User: A phenylalanine sits on a target strand that the binder pairs with. The target is a GAF domain-containing protein from Actinomycetota, and its partner is a 75-residue minibinder.

Target: MNQPRDAAGELSDGEERAEARDDQHDALDRLSAALVEIERFVARSGWDQPSRLFALVPTAELLAAEPALGDQLVVNTADQLSSVEQDDFHPGSDLLEGLATIGWPDTVAGAAITTERTFLPADVEDQIPDDPDKAAEFVATHPRHEEIRVVVGVMRDGTHYGVARLASKPDDLLAGDNLVPALTSALARTFHWGENEES

Starting binder: GYHNLTPEQRALLRRFIAWLRERGYEGILFEDEEPEPPDIYDYVIAFVYHPEKGVWLEYSEERVEELFRRFLAEQ

Modelled complex:
């Protein structure tokens, strides 16, 4: 009984492809706007934050489930996404392992995660120890280390995007389509968790 | 800033970012509101994850310029 009612809601092939392209275009626009909003929201708490996980839910779906929120939500477009932080997300030391346990109900259209990364200028590469544990300590204590906050988002349809802010340039917001490939992949798998070895 | 670029210039930078990714770099095309930098590739910050050392490295503007020139030569 898990098959959707597809016959009543489907369009012709031509209209279906055109709407799929429009939906994909709209999904990217909605995703980008949601990621910017999330970054600005978490930036209010400054730096040294843990990674934070957000469900992206169409605002119309959220209002249908919780009509009382209509007085509290600002709706600018019919296709707008609302972000819902997952306060119980505590990934421990390995963010990717933490994400491996995440799954979403069908009403969640996408997900976003914020994380902070430390980096060094490439000109110090020769100074970094070969041992990974010593390298991590070297980076964490190096006087030229910098911090970047990355917000990665993935939609259920496979659309993905990212925004970032450098701690050294707090007035600038950066964007990229796959800033942290391993994180993008891990987040995308939260929508495919348990899918399908039965094809 | 980035918002003042033409759609063609933005498309060129997006192709450059895709080209970088194919070669193991991560390119970030930044969107800022500060005065425009003098060259179009100065809108790109290139990072790479160094797997043997487990660190992120930011490449210099000179290296990004070199990579951009290689990208153009392959177009």
């Amino acid at each position: 009984m898990n098959q959707p009612r597809d016959a009543a809601g489907e369009l012709s092939d031509g209209e279906e492809r055109a709407e799929a392209r429009d939906d994909q275009h709209d999904a990217l626009d909605r995703l980008s706007a949601a990621l910017v909003e999330i970054e600005r929201f978490v930036a209010r708490s400054g730096w040294d934050q843990p990674s934070r996980l957000f469900a992206l839910v169409p605002t119309a779906e959220l209002l249908a489930a919780e009509p009382a929120l209509g007085d509290q939500l600002v709706v600018n477009t019919a296709d707008q996404l609302s972000s819902v932080e997952q306060d119980d997300f505590h990934p421990g030391s390995d963010l990717l392992e933490g994400l491996a346990t995440i799954g979403w109900p069908d009403t969640v259209a996408g997900a976003a995660i914020t994380t902070e990364r430390t980096f060094l200028p490439a000109d110090v590469e020769d100074q970094i120890p070969d041992d990974p544990d010593k390298a991590a300590e070297f980076v964490a204590t190096h006087p030229r280390h910098e911090e970047i906050r990355v917000v990665v988002g993935v939609m259920r349809d496979g659309t993905h995007y990212g925004v970032a802010r450098l701690a050294s340039k707090p007035d600038d917001l950066l964007a990229g389509d796959n800033l942290v490939p391993a994180l993008t992949s891990a987040l995308a798998r939260t929508f495919h968790w348990g899918e399908n070895e039965e094809s | 800033g980035y918002h003042n670029l033409t759609p063609e210039q933005r498309a060129l930078l997006r192709r450059f970012i895709a080209w970088l990714r194919e070669r193991g770099y991560e390119g970030i095309l930044f969107e800022d509101e500060e005065p425009e930098p003098p060259d179009i590739y100065d809108y790109v910050i290139a990072f790479v994850y160094h797997p043997e050392k487990g660190v992120w490295l930011e490449y210099s503007e000179e290296r990004v310029e070199e990579l951009f020139r290689r990208f153009l030569a392959e177009q």

How do they meet?

Reply: The binder's second and third strands cover that residue, Phe119, while its first strand runs along the target's Leu174 and Ala175. Residues numbered above 100 are always the target's, and the others named here are the binder's. All structures and effects on binding are computed, with none measured.

User: Binder Glu26, in the first strand, rests against Pro181. What does Glu26Leu do?

Reply: It is inferior by the score, so the start remains the reference, the best design so far. The variant cannot be placed reliably, leaving the cause uncertain.

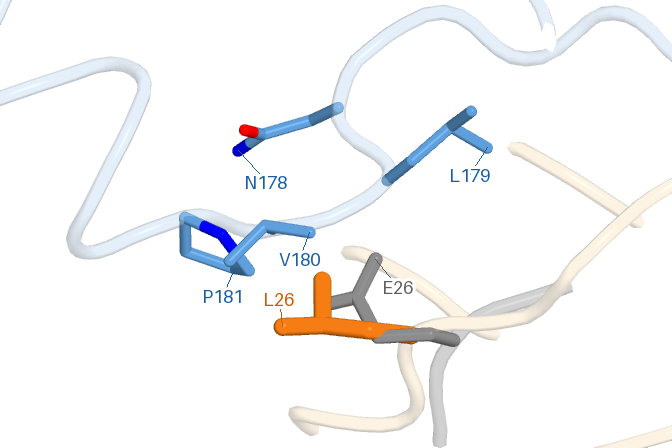
Glu26Leu laid onto the earlier pose near Asn178 to Pro181, with the old side chain gray, the new one orange and target residues blue. Only one of the repeated predictions is pictured each time, with dashes for its possible hydrogen bonds; the text goes by what most predictions agree on, which may be fewer bonds.

User: What about Tyr59Leu, where a loop tyrosine leans on Ala122?

Reply: Predicted affinity is about the same, and the reference stays. Leucine only grazes Ala122 and binder Trp56 loses its packing on Phe119, suggesting that the tyrosine ring is dispensable.

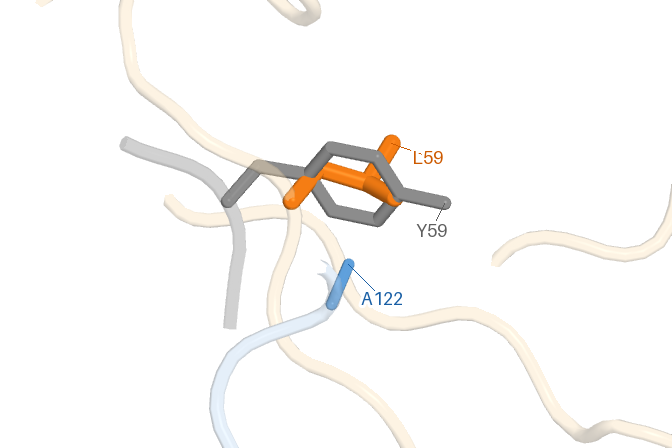
Tyr59Leu beside target Ala122.

User: Arg21, in the first helix, just brushes Asn178. How does Arg21Glu fare?

Reply: This design is predicted to bind more tightly and becomes the reference. Glu21 has only glancing contact with Pro181 and Ala182, so direct contacts do not explain the gain.

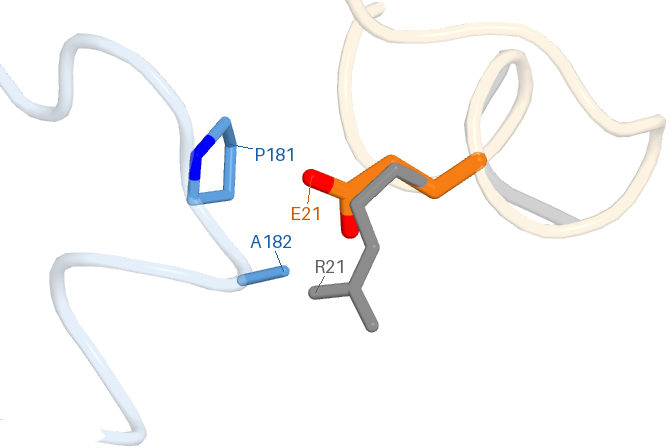
Arg21Glu near target Pro181 and Ala182, with the old binder laid onto the new pose.

User: His50, in the second strand, packs against Glu125 and hydrogen-bonds to it, while Tyr59 meets Ala122. What comes of His50Asn/Tyr59Glu?

Reply: The pair is expected to enhance affinity greatly, and both edits enter the reference. Asn50 keeps the hydrogen bond without the packing, Glu59 hardly reaches Ala122, and binder Val55 gains contact with Ile128. A smaller polar side chain may let this region settle closer, but neither edit is tested alone.

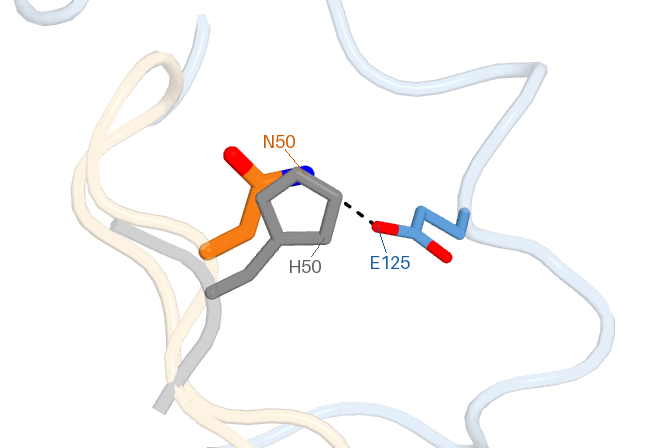
His50Asn beside target Glu125.

User: And Glu52Asn, at a loop position that skims Asp130 and Pro132?

Reply: The score is essentially level, so the reference keeps Glu52. Asparagine retains only faint contact with Asp130, and the position is probably too peripheral for this edit to matter.

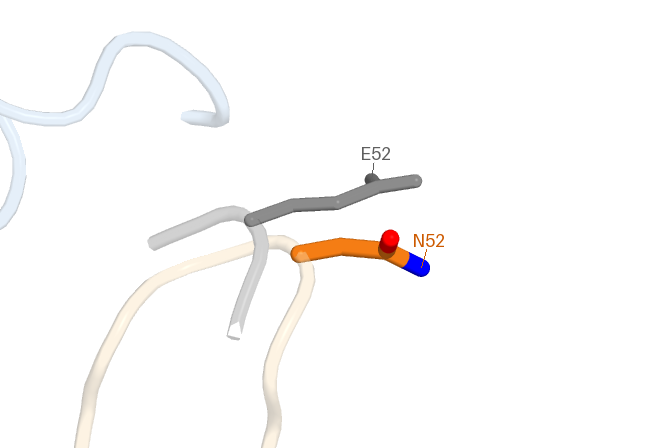
Glu52Asn, with no target residue close enough to draw.

User: Leu57, in the third strand, sits against Leu120, Ala122 and Glu125. What happens with Leu57Met?

Reply: It is predicted to bind much more weakly, and leucine stays. Methionine keeps those neighbors and adds Ile128, so lost contacts are not the explanation. Branched leucine may fit better than a longer, more flexible chain.

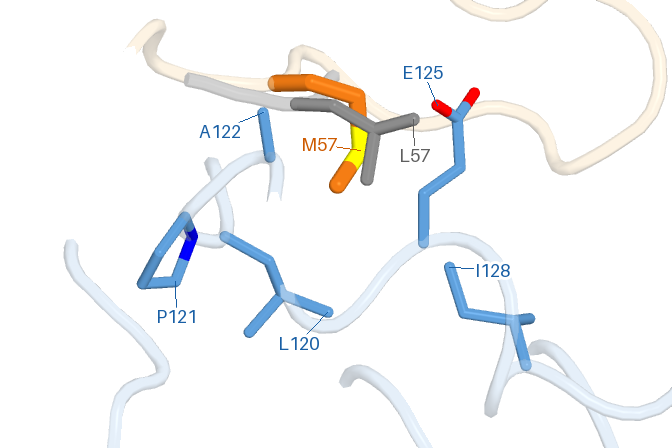
Leu57Met among target Leu120, Ala122, Glu125 and Ile128.

User: His3 touches Tyr161. Lys53 hydrogen-bonds to the backbone of Glu125 and Ile128, lies along Ile128 to Asp130, and forms a salt bridge with Asp130. What of the loop edits His3Thr/Lys53Asp?

Reply: They are expected to reduce affinity and are dropped. Thr3 has no stable contact, and Asp53 keeps only the packing on Ile128. Aspartate cannot replace lysine's hydrogen-bond donor or positive charge, a plausible cost, though losing His3 may also contribute.

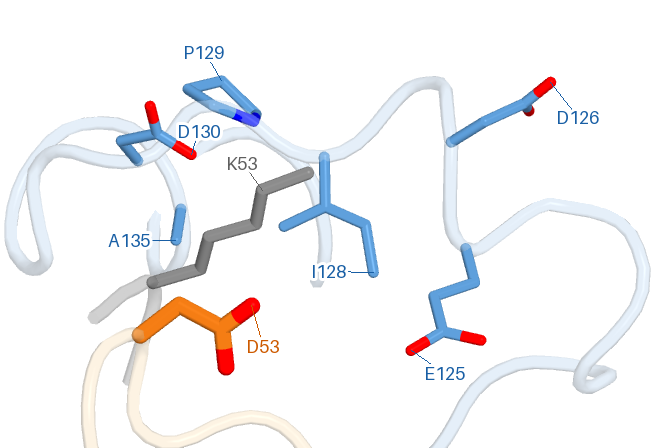
Lys53Asp near target Glu125, Ile128, Pro129 and Asp130.

User: Arg14, in the first helix, forms a salt bridge with Asp177. How does Arg14Tyr compare?

Reply: Modelled binding hardly changes, leaving the reference as it is. Tyrosine hydrogen-bonds to Asp177 and rests on Asn178, perhaps offsetting the lost charge pair.

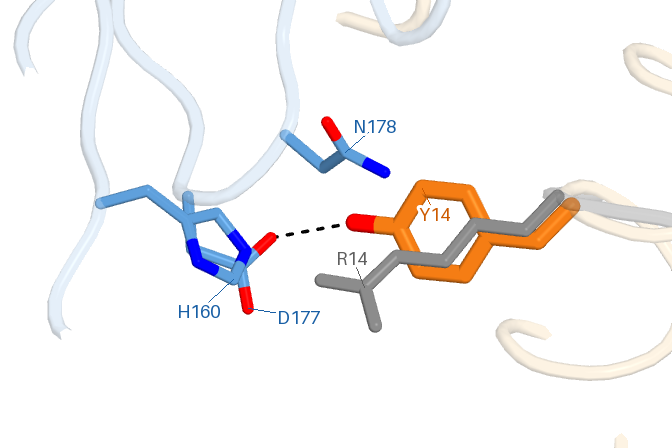
Arg14Tyr near target His160, Asp177 and Asn178.

User: Phe30, in the first strand, contacts Ala164, Leu174 and Leu179, and Lys53 holds the target loop around Ile128. What does Phe30Ala/Lys53Asp give?

Reply: The design is far inferior by the score and is set aside. Ala30 scarcely reaches Leu174, and Asp53 puts its negative charge near Glu125. Binder Glu31 loses its backbone bond to Ala175, while Val55 trades Ile128 for Leu120. Removing the ring probably uncovers a hydrophobic patch, but its cost cannot be separated from that of losing lysine.

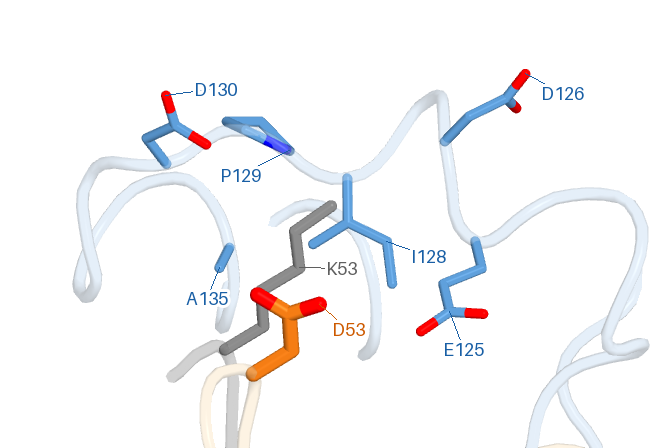
Lys53Asp in this pairing, near target Glu125, Ile128 and Asp130.

User: Val55, in the third strand, nestles against Ile128 and Val139. What is predicted for Val55Tyr?

Reply: A large reduction in affinity is expected, so valine remains. Tyrosine keeps both neighbors and hydrogen-bonds to Glu125, but Asn50 loses its own bond to Glu125, and Lys53 loses its bonds to the target backbone. The bulky ring seems to displace the surrounding polar network.

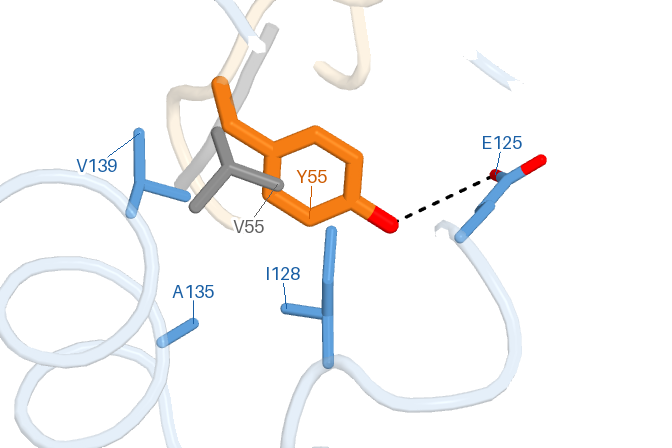
Val55Tyr among target Glu125, Ile128, Ala135 and Val139.

User: Ile28, in the first strand, touches Leu179 and Val180. Loop residue Glu31 pairs with Ala175 backbone to backbone, contacts Gly176, and bonds to the backbone of Asp177, close to its negative charge. What about Ile28Tyr/Glu31Ile?

Reply: This design is superior by the score and becomes the reference. The pose shifts, with Tyr28 against Ile148, Val150, Ala164, Leu174 and Leu179. Ile31 makes a backbone bond with Leu173 and packs against it and Ala175, whose backbone now pairs with binder Leu29. Fuller hydrophobic packing and less repulsion at Asp177 could both help, so the credit belongs to the pair.

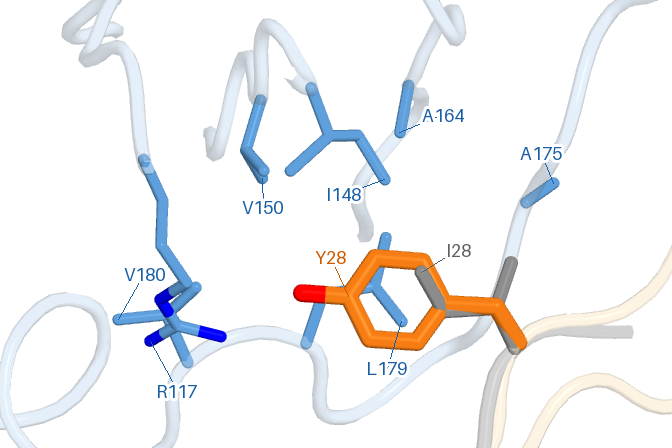
Ile28Tyr near target Ile148, Val150, Ala164 and Leu179, with the old binder laid onto the new pose.

User: Glu26 now forms a salt bridge with Arg117 and touches Pro181, while Ile31 lies along Leu173 and Ala175. How does Glu26Asp/Ile31Tyr do?

Reply: It is predicted to bind far more weakly, and neither edit is kept. Asp26 retains the salt bridge but leaves Pro181. Tyr31 still meets Ala175 but loses both the backbone bond and the packing at Leu173. Together they may loosen both ends of the first strand.

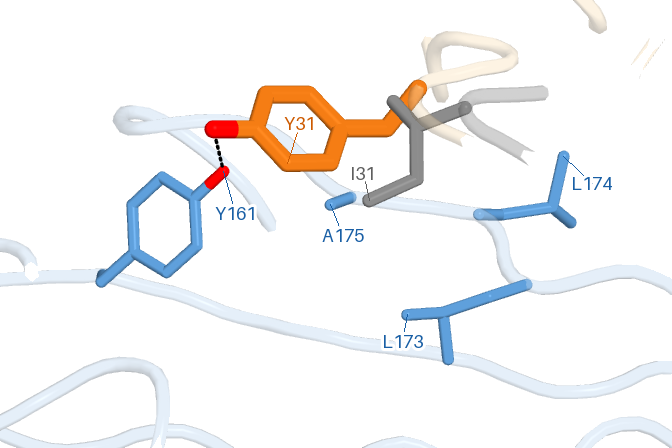
Ile31Tyr near target Tyr161, Leu173, Leu174 and Ala175.

User: Loop residue Asp32 rests on Leu173, and Phe47, in the second strand, on Phe119 and Ile148. What follows from Asp32Phe/Phe47Tyr?

Reply: These edits are expected to reduce affinity sharply, so the reference holds. Phe32 finds no lasting partner, Tyr47 keeps only Phe119, and Ile31 stops packing against Leu173. An added hydroxyl may suit the nonpolar surface poorly, although either edit could be responsible.

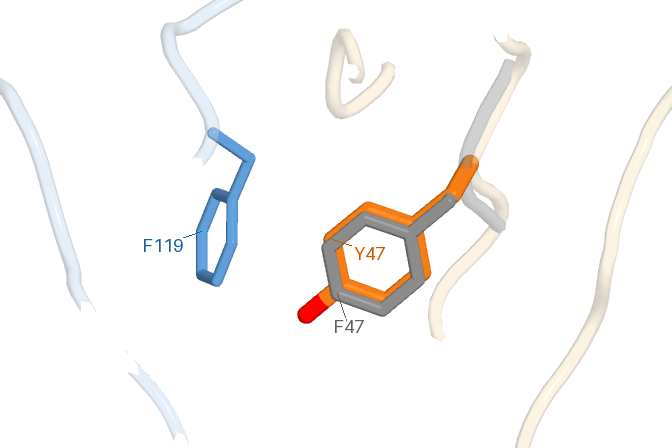
Phe47Tyr beside target Phe119, with the old binder laid onto the new pose.

User: With Ile31 on Leu173 and Ala175, and Phe47 spanning Phe119 and Ile148, what does Ile31Val/Phe47Ile do?

Reply: By the score it is far inferior, and it is not carried forward. Val31 has no consistent contact, Ile47 misses Ile148, and Asp32 leaves Leu173, though binder Ile45 gains Leu166. Both replacements are hydrophobic but smaller, suggesting that reach and shape matter at one or both positions.

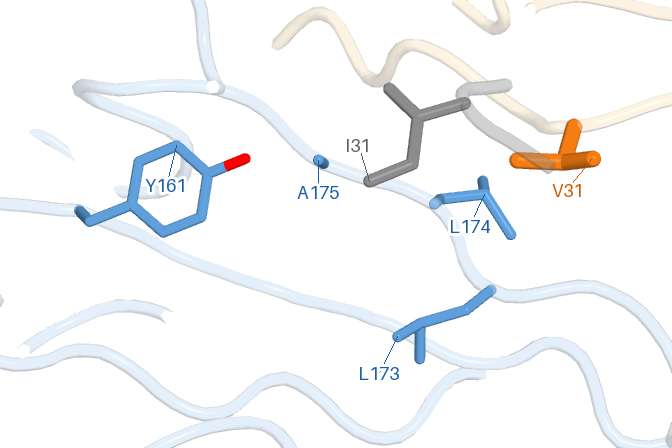
Ile31Val near target Tyr161, Leu173, Leu174 and Ala175.

User: Phe30 now contacts Lys169, Asp172 and Leu174. Glu58, in the third strand, touches Phe119, makes backbone bonds with Leu120 and Ala122, and sits near the like-charged Glu146. What about Phe30Tyr/Glu58Leu?

Reply: Expected affinity is roughly unchanged, as is the reference. Tyr30 hydrogen-bonds to Lys169 and keeps its other neighbors, and Tyr28 gains a bond to Arg117. Leu58 preserves the packing and backbone bonds. The edits probably pass because the ring and the strand pairing both survive.

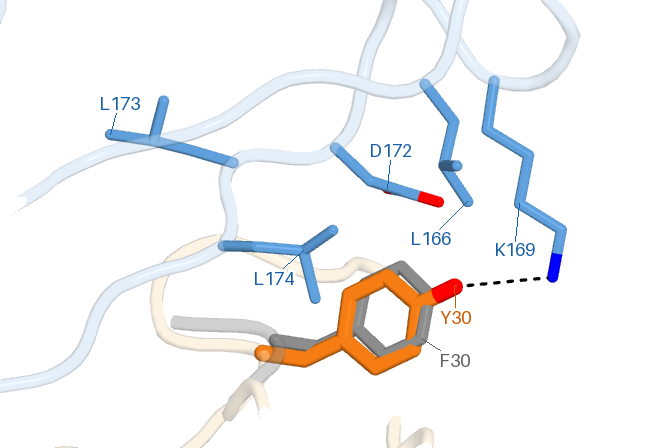
Phe30Tyr near target Lys169, Asp172 and Leu174.

User: Leu57 lies against Leu120, Ala122 and Glu125, whereas Glu59 only grazes Ala122. How does Leu57Lys/Glu59Leu turn out?

Reply: The design is predicted to bind much more weakly and is discarded. No dependable pose emerges. Since leucine at position 59 is tolerated in the starting design, a charge in Leu57's largely nonpolar seat is the likelier cause, though this is not isolated.

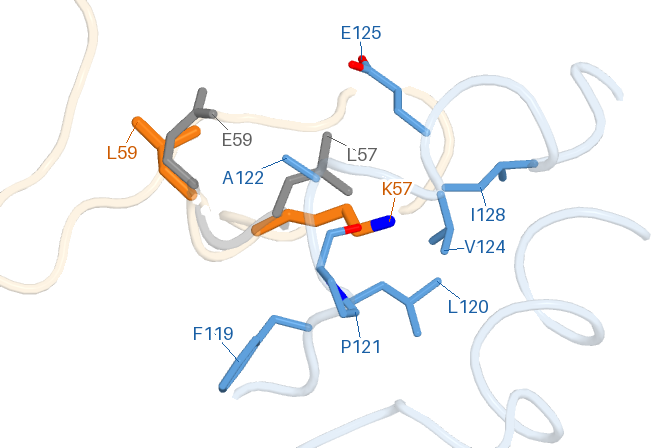
Leu57Lys/Glu59Leu laid onto the earlier pose near target Leu120, Ala122 and Glu125.

User: What does Glu26Asp do alone, given glutamate's contacts with Arg117 and Pro181?

Reply: It is expected to reduce affinity greatly, so Glu26 stays. Aspartate loses both contacts and merely brushes Leu179, while Tyr28 leaves Val150. The salt bridge survives in Glu26Asp/Ile31Tyr, but Pro181 is lost in both designs, suggesting that glutamate's length matters beyond its charge.

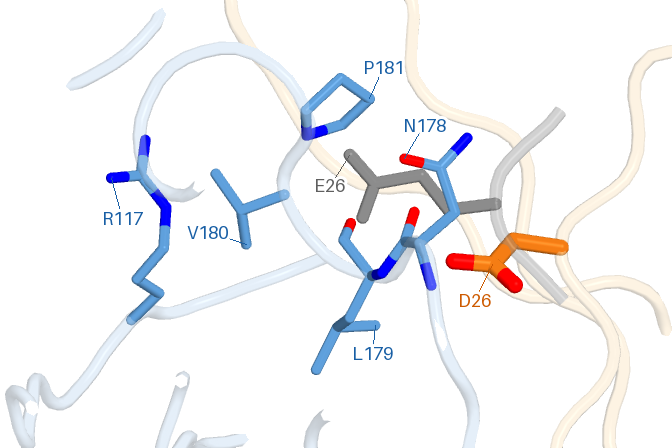
Glu26Asp near target Arg117, Leu179 and Pro181.

User: Leu29 pairs with the backbone of Ala175. Trp56, in the third strand, pairs with that of Leu120 and covers Arg117 and Phe119. What about Leu29Met/Trp56Gln?

Reply: It is far inferior by the score, and the reference stands. The pose shifts and both backbone pairings disappear. Met29 skims Thr118, Phe119 and Glu125, and Gln56 hardly meets Leu173. Tryptophan's broad ring may help hold the strands in register, but the edits are not separated.

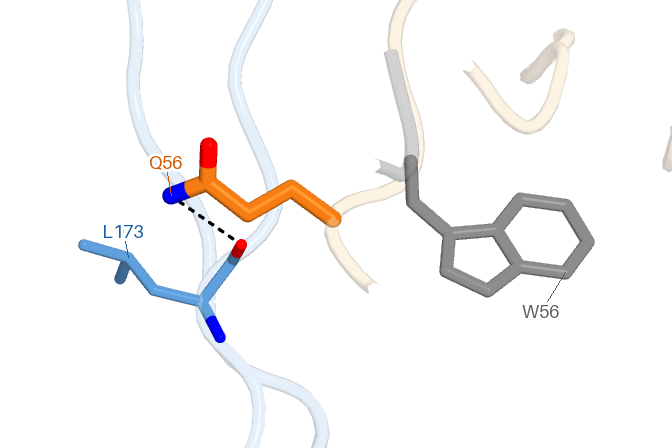
Trp56Gln near target Leu173, with the old binder laid onto the new pose.

User: Which design ranks highest overall?

Reply: The one carrying Arg21Glu/Ile28Tyr/Glu31Ile/His50Asn/Tyr59Glu. It is predicted to bind far more tightly than the start, and its interface is modelled with confidence.

Its sequence: GYHNLTPEQRALLRRFIAWLEERGYEGYLFIDEEPEPPDIYDYVIAFVYNPEKGVWLEESEERVEELFRRFLAEQ

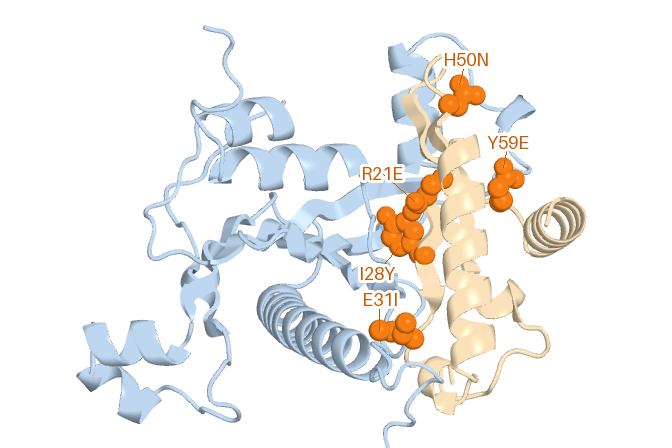
The whole final complex, with the target pale blue, the binder pale orange and side chains that differ from the start as orange spheres.

User: What does this target want from a binder?

Reply: The predictions favor backbone pairing in two places: binder Leu29 and Ile31 with target Ala175 and Leu173, and binder Trp56 and Glu58 with target Leu120 and Ala122. Around these they favor well-fitted hydrophobic side chains: tyrosine at 28 toward Ile148 and Val150, phenylalanine or tyrosine at 30, isoleucine at 31, Phe47 and Trp56 over Phe119, and compact, branched Val55 and Leu57. The preferred polar partners are a glutamate at 26 reaching Arg117, an asparagine at 50 for Glu125, and a lysine at 53 for Asp130 and the nearby backbone. Glutamate at 21 is also favored, for unclear reasons.

The predictions argue against shortening Glu26, adding bulk at 55, putting long flexible chains at 57, reversing the charge at 53 or stripping the interface's aromatic rings. Several of these preferences rest on paired edits, so the clearest warnings are those at 26, 55 and 57.